Nanobody design against a TipAS antibiotic-recognition domain-containing protein from Rhodoplanes elegans

The site on this target poses a problem of mixed chemistry. Its helices expose aliphatic and aromatic side chains right beside a cluster of carboxylates, so a binder has to cover a greasy surface while accommodating charges that are costly to strip of water. All structures and binding effects described here are computed, and none has been tested by experiment.

Target sequence: MFEAIRRHRLAHYAFLAARHVSDEATSGEMTAPDPSLHVLDLERAAVAAAWDMLAAPPASPGGLSALVDYAGEFVEKGYDWPTHWETRFYSVVMDAALSWQSRPED

Starting nanobody (VHH) sequence: QVQLQESGGGLVQPGGSLRLSCAASGSIPNIFLMGWYRQPPGKQREWVATIFSNGVIAYADSVKGRFAISRDNAKNTVYLQMNDLKPEDTAVYYCNAFANLRRSWGQGTQVTVSS

Here is the predicted structure of the unmutated complex.
Amino acid sequence: MFEAIRRHRLAHYAFLAARHVSDEATSGEMTAPDPSLHVLDLERAAVAAAWDMLAAPPASPGGLSALVDYAGEFVEKGYDWPTHWETRFYSVVMDAALSWQSRPED
Amino acid sequence: QVQLQESGGGLVQPGGSLRLSCAASGSIPNIFLMGWYRQPPGKQREWVATIFSNGVIAYADSVKGRFAISRDNAKNTVYLQMNDLKPEDTAVYYCNAFANLRRSWGQGTQVTVSS
Repeated sequence: MFEAIRRHRLAHYAFLAARHVSDEATSGEMTAPDPSLHVLDLERAAVAAAWDMLAAPPASPGGLSALVDYAGEFVEKGYDWPTHWETRFYSVVMDAALSWQSRPED
Repeated sequence: QVQLQESGGGLVQPGGSLRLSCAASGSIPNIFLMGWYRQPPGKQREWVATIFSNGVIAYADSVKGRFAISRDNAKNTVYLQMNDLKPEDTAVYYCNAFANLRRSWGQGTQVTVSS
């Protein structure tokens, strides 16, 4: 879980950095060829990393806590999760917590 | 918006017990989970325990078997029963709630475990 959070954080910052550079370069509204294709690729990578965090359930209570904290932090900073990500997030978190109630050890 | 108020902190000897309370008000029906975090002196805030809206409970390894989280739905209050307290449990304890991808925090209550 912590590695998946780290990958999303890095991918998101790479996207933001590239968007900032692109915004400075294209603010003149010229019909420039494709400076934005790199930004779109990084945005797609950040979106993929967001879904990758939900692809495997948290293996531990600490991992679950980290996911919930990060999900809230991201929104508090003014960023948006992908469409329908919230519904999957609640399902993943609840299913992980339920799976621990049936486990024979800590 | 959910508003949270903690109480029940204090000074206790090692091996002692305390019960923390967290009263919730505001947008109660939308709460997905409530929980407890703590911030030891000079350290980052760390997760302690969570209770989900369906009654599922999870604990940090460091408190499992010593702490118990519970909820009284009639009072919209979450409790943390802390038993066999150790000096390393000394911290400011924060209640939190999670609703609509938003975290809400209480002001904190001090717990000090000292002989």

Residues are numbered sequentially along each chain, without an antibody numbering scheme. Substitutions are always in the binder, and each variant is made from and compared with the working design, the best one up to that point.

The first variant combines F52T and N54G in CDR2. F52 lies against target L64, V93, M94 and A97, and N54 against M94. Relative to the starting design, predicted binding is far weaker, and the model cannot place the binder reliably. Both substitutions remove side-chain volume, which probably leaves this hydrophobic patch poorly covered.

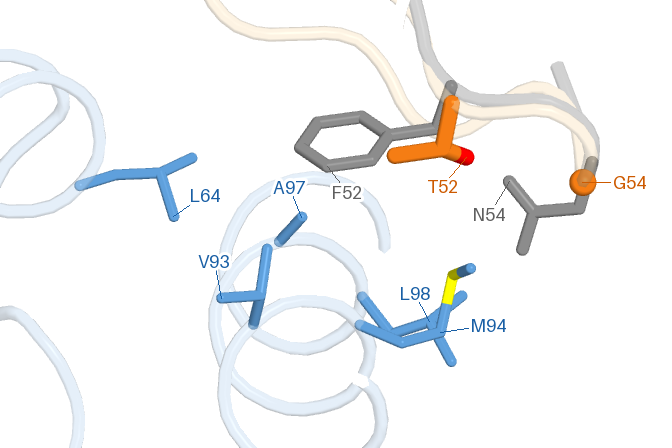
F52T and N54G near target L64, V93, M94 and A97, with old side chains in gray, new ones in orange and target residues in blue. Throughout, dashed lines are the polar contacts of just the one model drawn; only those that persist from model to model count as bonds in the text.

F32L in CDR1 comes with V56Y in CDR2. F32 covers target Y90, V93 and M94, while V56 meets A97, L98 and Q101. The predicted verdict is a loss, with no dependable binding geometry. Leucine may cover less than the ring does, or tyrosine may be too large for position 56.

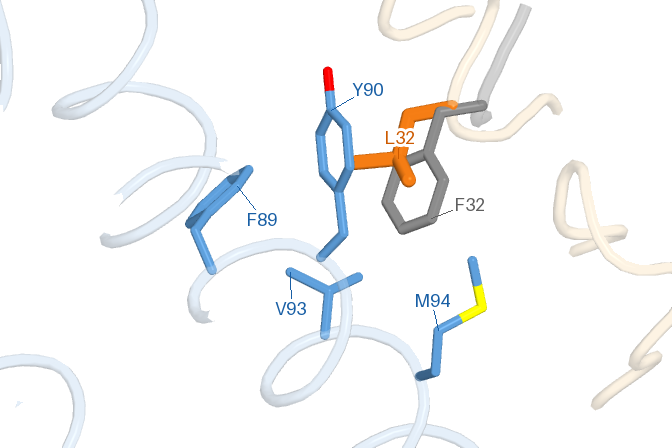
F32L beside target F89, Y90, V93 and M94.

The next variant carries V56S and I57Q, replacing the valine against target A97, L98 and Q101 and an isoleucine that only grazes Q101. The change is modelled as roughly neutral for binding. S56 keeps to A97 and hydrogen bonds to its backbone, while Q57 makes no lasting contact. The new bond may offset the lost packing, and the starting sequence remains the working design.

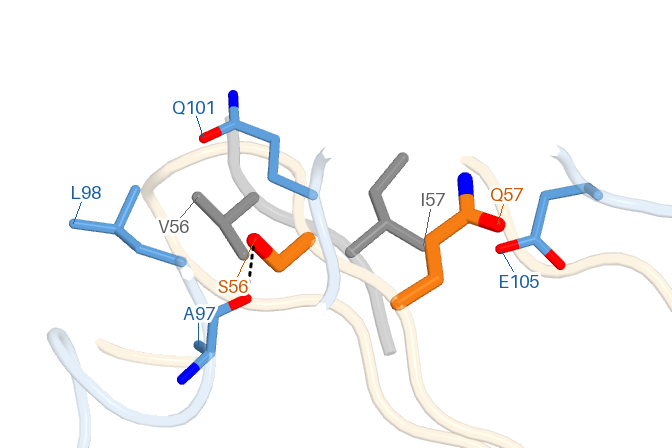
V56S and I57Q near target A97, L98 and Q101.

F52P is paired with F98Y. F52 sits on the patch around target V93, and F98, in CDR3, lies on V68, G72, F89 and Y90. Under these substitutions, predicted affinity falls sharply and the binder's placement becomes uncertain. Proline removes a ring and constrains the backbone, while tyrosine brings a hydroxyl into largely nonpolar surroundings. Either could be responsible.

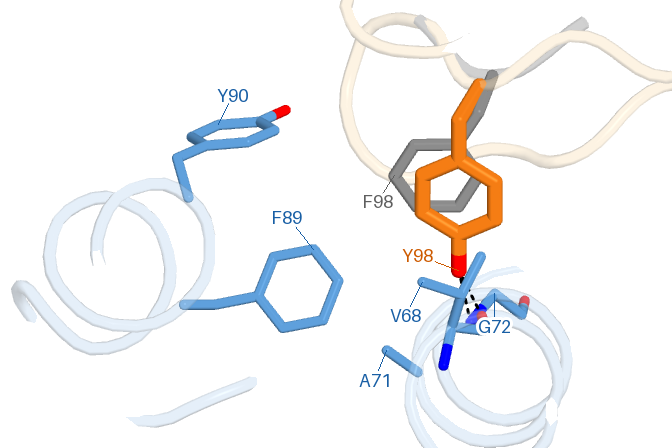
F98Y among target V68, A71, G72, F89 and Y90.

F98Y appears again with L101Y. Close to the F98 ring, L101 contacts target V75, E86 and F89, and its backbone hydrogen bonds to Y90. Against the working design, this variant is predicted to be far weaker, with no trustworthy pose. The two tyrosines may crowd the surface. Suspicion falls on F98Y, though it is never tested alone.

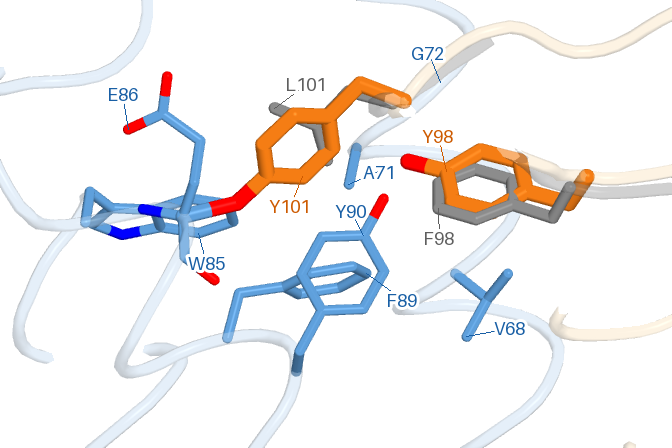
L101Y and F98Y near target V68, G72, E86, F89 and Y90.

L101N and R103P alter that same leucine and a CDR3 arginine, which forms salt bridges with target D69 and E76 and rests on G72 and E73. The computed verdict is a large loss, and no well-defined complex emerges. The likely costs are a polar amide in place of hydrophobic packing, a missing positive charge and a loop constrained by proline.

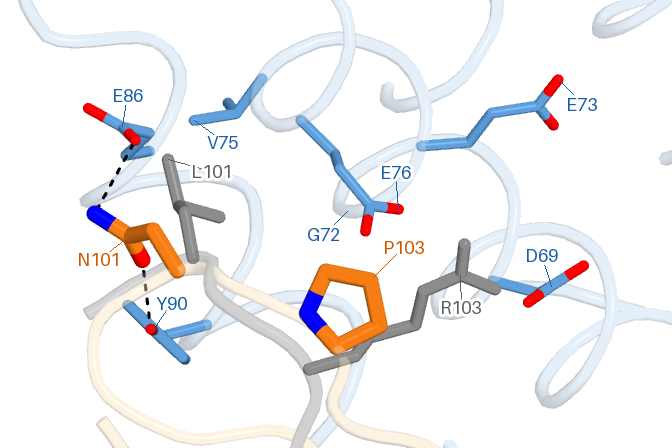
L101N and R103P near target D69, E73, V75, E76 and E86.

A58L is combined with L101M. A58, in CDR2, touches only target W100, and L101 contacts V75, E86 and F89. The change is predicted to stabilize binding, and this variant becomes the working design. L58 reaches P61 as well as W100. M101 keeps the leucine's contacts, including the backbone hydrogen bond, and adds packing on A71 and Y90. Binder R103 gains a backbone hydrogen bond to E76 but leaves G72. Both longer side chains plausibly fill spare room, and their shares cannot be separated.

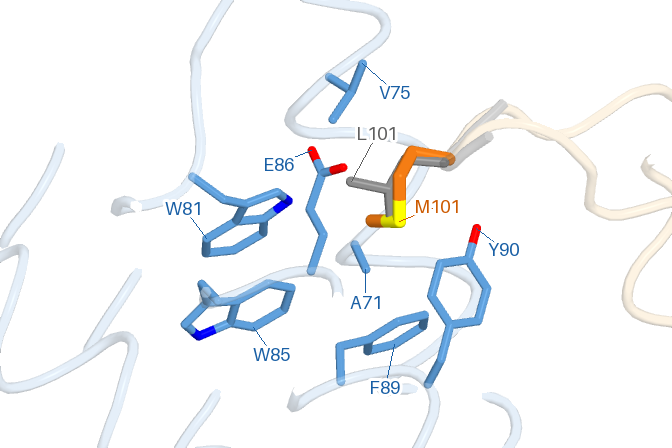
L101M among target A71, V75, E86, F89 and Y90.

V56T and Y59V replace the valine on target A97, L98 and Q101 and a tyrosine that brushes P61. With these, modelled affinity hardly moves, and the working design stands. T56 retains A97 and Q101 but not L98, and V59 has no persistent contact. Position 56 appears to tolerate small polar residues.

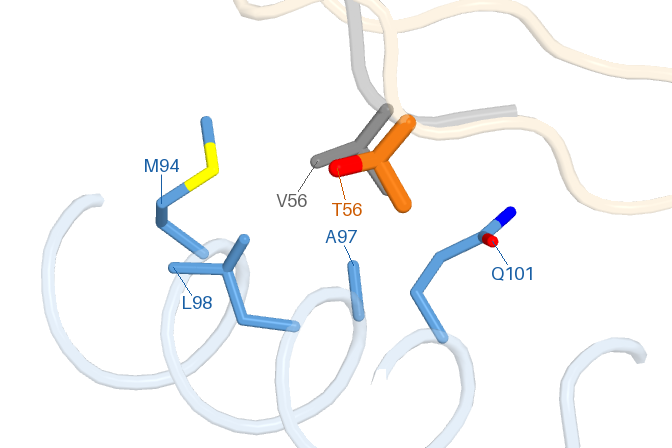
V56T beside target A97, L98 and Q101.

R102F and R103K change both CDR3 arginines. R102 leans on target V75, and R103 engages D69, E73 and E76. Predicted binding is weaker than for the working design. F102 finds no regular partner, and K103 keeps only the salt bridge to D69, although binder Y37 gains a hydrogen bond to that residue. Lysine's compact charged tip probably cannot span the acidic cluster as a guanidinium group does, and the loss of R102 may contribute.

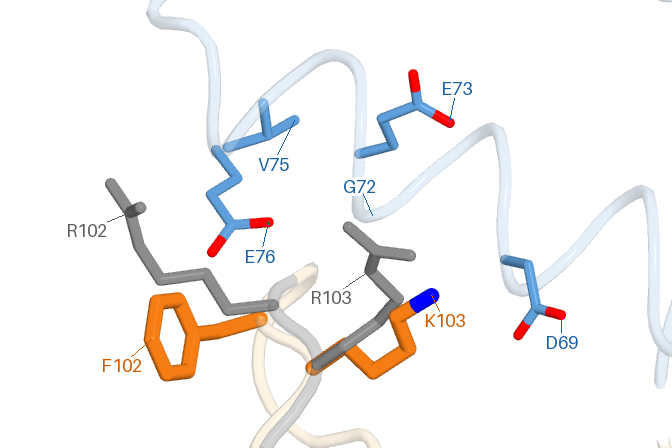
R103K and R102F near target D69, E73, V75 and E76.

L33E, at a CDR1 residue resting on target V68, comes with R103N at the arginine bridging D69 and E76. The prediction is a heavy loss, without a reliable pose. Adding a carboxylate and removing a cation near an acidic surface is likely to be unfavorable, and V68 also loses a nonpolar partner.

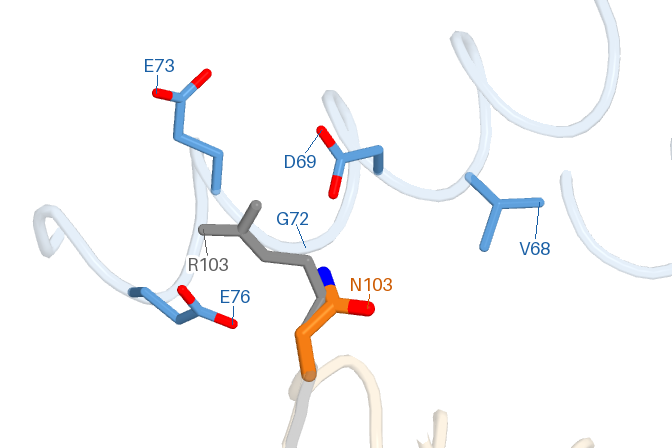
R103N near target D69, E73 and E76, with the variant laid onto the earlier design's pose.

F98L and N100M replace the ring on target V68, G72, F89 and Y90 and a CDR3 asparagine that skims Y90. The pair is computed to destabilize binding. L98 of the binder holds only F89, and M100 still scarcely reaches Y90. Elsewhere, binder R103 loses D69, Y37 shifts its hydrogen bond from S65 to D69, and L58 picks up L64. Leucine seems too small to replace the ring, and the binder may settle differently as a result.

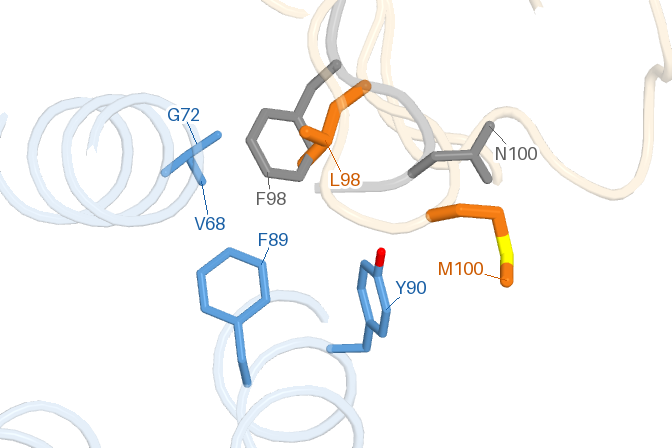
F98L and N100M near target V68, G72, F89 and Y90.

L33Q and L58K change the leucines that contact target V68 and the P61 and W100 pair, respectively. Under this change, expected affinity drops steeply and the model finds no convincing arrangement. Both substitutions put polar groups against nonpolar surface, where they would probably shed water without finding a partner.

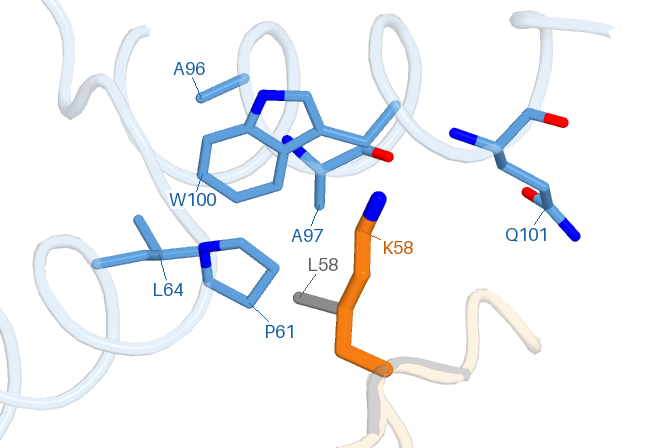
L58K near target P61, L64 and W100, with the variant laid onto the earlier design's pose.

V56I and N100D alter the valine on target A97, L98 and Q101 and the asparagine at the edge of Y90. The variant is predicted to bind more strongly than the working design and takes its place. I56 has the same partners as valine, D100 remains marginal, and binder F52 loses M94. The contacts do not explain the gain. Isoleucine may fit more snugly, but an effect of D100 is also possible.

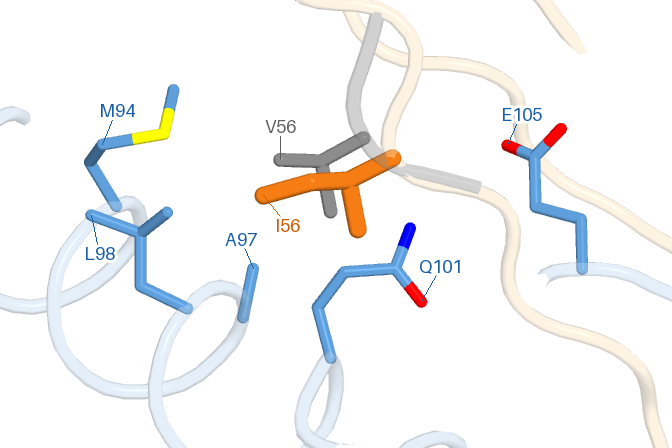
V56I beside target A97, L98 and Q101.

F52W is paired with R103H. F52 now rests on target V93 and A97, and R103 bridges D69 and E76. The modelled verdict is a loss. W52 adds L64, while H103 packs on V68, D69 and G72, hydrogen bonds to the backbone of V68 and D69, and keeps the backbone bond to E76. Both salt bridges at position 103 disappear, as does one from binder R45 to D69. Binder L33 leaves V68, and Y37 gains a hydrogen bond to D69. A mostly uncharged histidine probably cannot replace arginine here, though the larger W52 may share the blame.

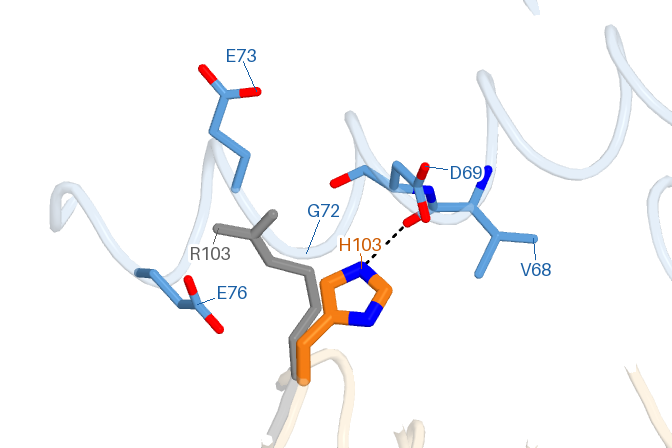
R103H near target V68, D69, G72, E73 and E76.

G55S and L58F change a CDR2 glycine with no steady contact and the leucine on target P61 and W100. The pair is predicted to be about neutral and is not kept. S55 stays clear of the target, and F58 adds A97 to the leucine's partners. Position 58 seems to accept a ring without obvious benefit.

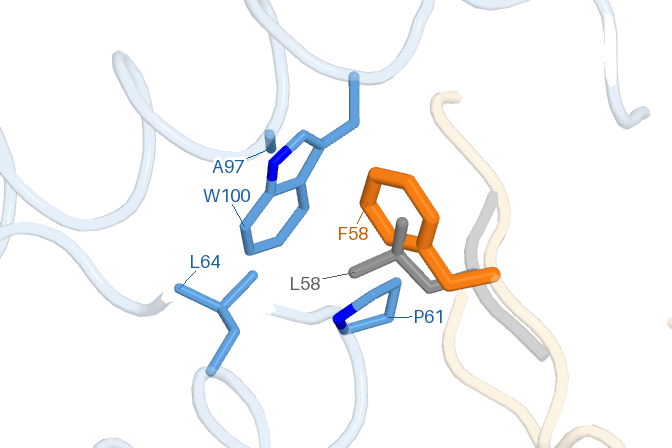
L58F among target P61, A97 and W100.

S53F in CDR2 comes with A99K in CDR3, where neither original residue contacts the target consistently. With these substitutions, predicted affinity rises, and both enter the working design. F53 packs on target M94, and binder F52 regains that residue, while K99 has no steady partner. Better burial of the methionine is a plausible cause, although the lysine could help through longer-range attraction to the acidic target.

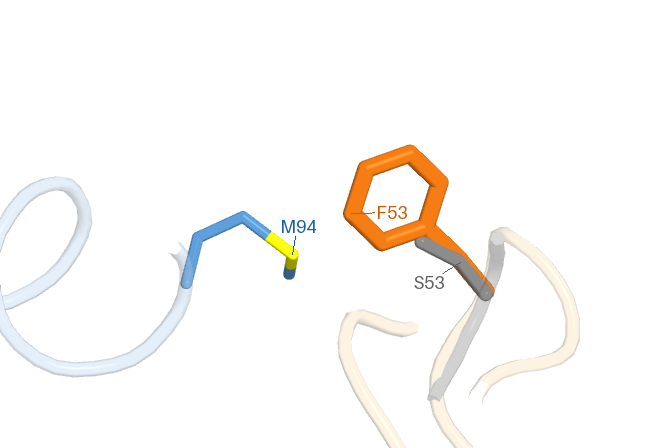
S53F beside target M94.

F32D and F98L replace the rings that cover target Y90, V93 and M94 and target V68, G72, F89 and Y90. Compared with the working design, binding is predicted to be far weaker, and no credible pose remains. The drop is larger than in the earlier F98L variant, which suggests that a carboxylate at position 32 is poorly suited to this nonpolar surface, although the backgrounds differ.

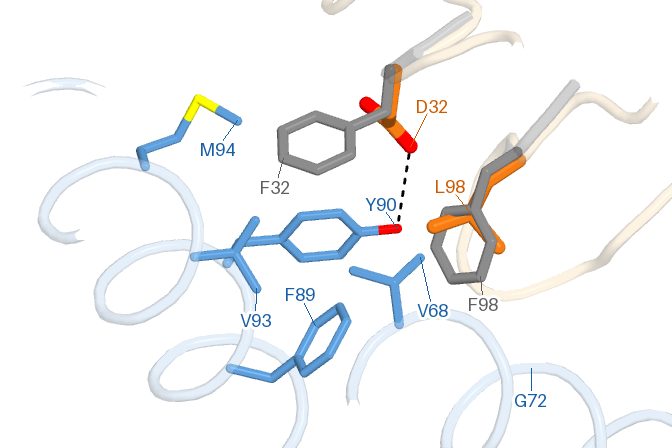
F98L and F32D near target V68, F89, Y90, V93 and M94.

The best design overall carries S53F, V56I, A58L, A99K, N100D and L101M. It is predicted to bind far better than the starting design, and its interface is modelled with confidence.

Final sequence: QVQLQESGGGLVQPGGSLRLSCAASGSIPNIFLMGWYRQPPGKQREWVATIFFNGIILYADSVKGRFAISRDNAKNTVYLQMNDLKPEDTAVYYCNAFKDMRRSWGQGTQVTVSS

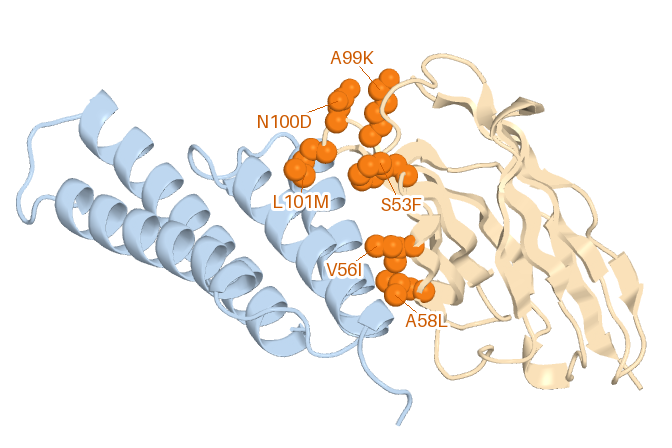
The whole final complex, with the target in pale blue, the binder in pale orange and side chains that differ from the start as orange spheres.

For this target, the predictions favor broad hydrophobic cover with an arginine at its acidic edge. Binder F32, F52 and F98 form the aromatic core over target V68, F89, Y90, V93, M94 and A97, and every variant that replaces one of them fares worse. L33 covers V68, while the untested framework residues Y37 and W47 hold the region around S65. R103 pairs with D69 and E76, and no variant with lysine, histidine, asparagine or proline there matches it.

Around that core, the predictions favor methionine at 101, leucine or phenylalanine at 58, phenylalanine at 53 and isoleucine at 56, although 56 also tolerates small polar residues. They argue against polar or charged side chains at 32, 33, 58 and 101, against tyrosine or leucine at 98, and against proline at 52 or 103. Since all substitutions come in pairs, each preference for a single position remains an inference.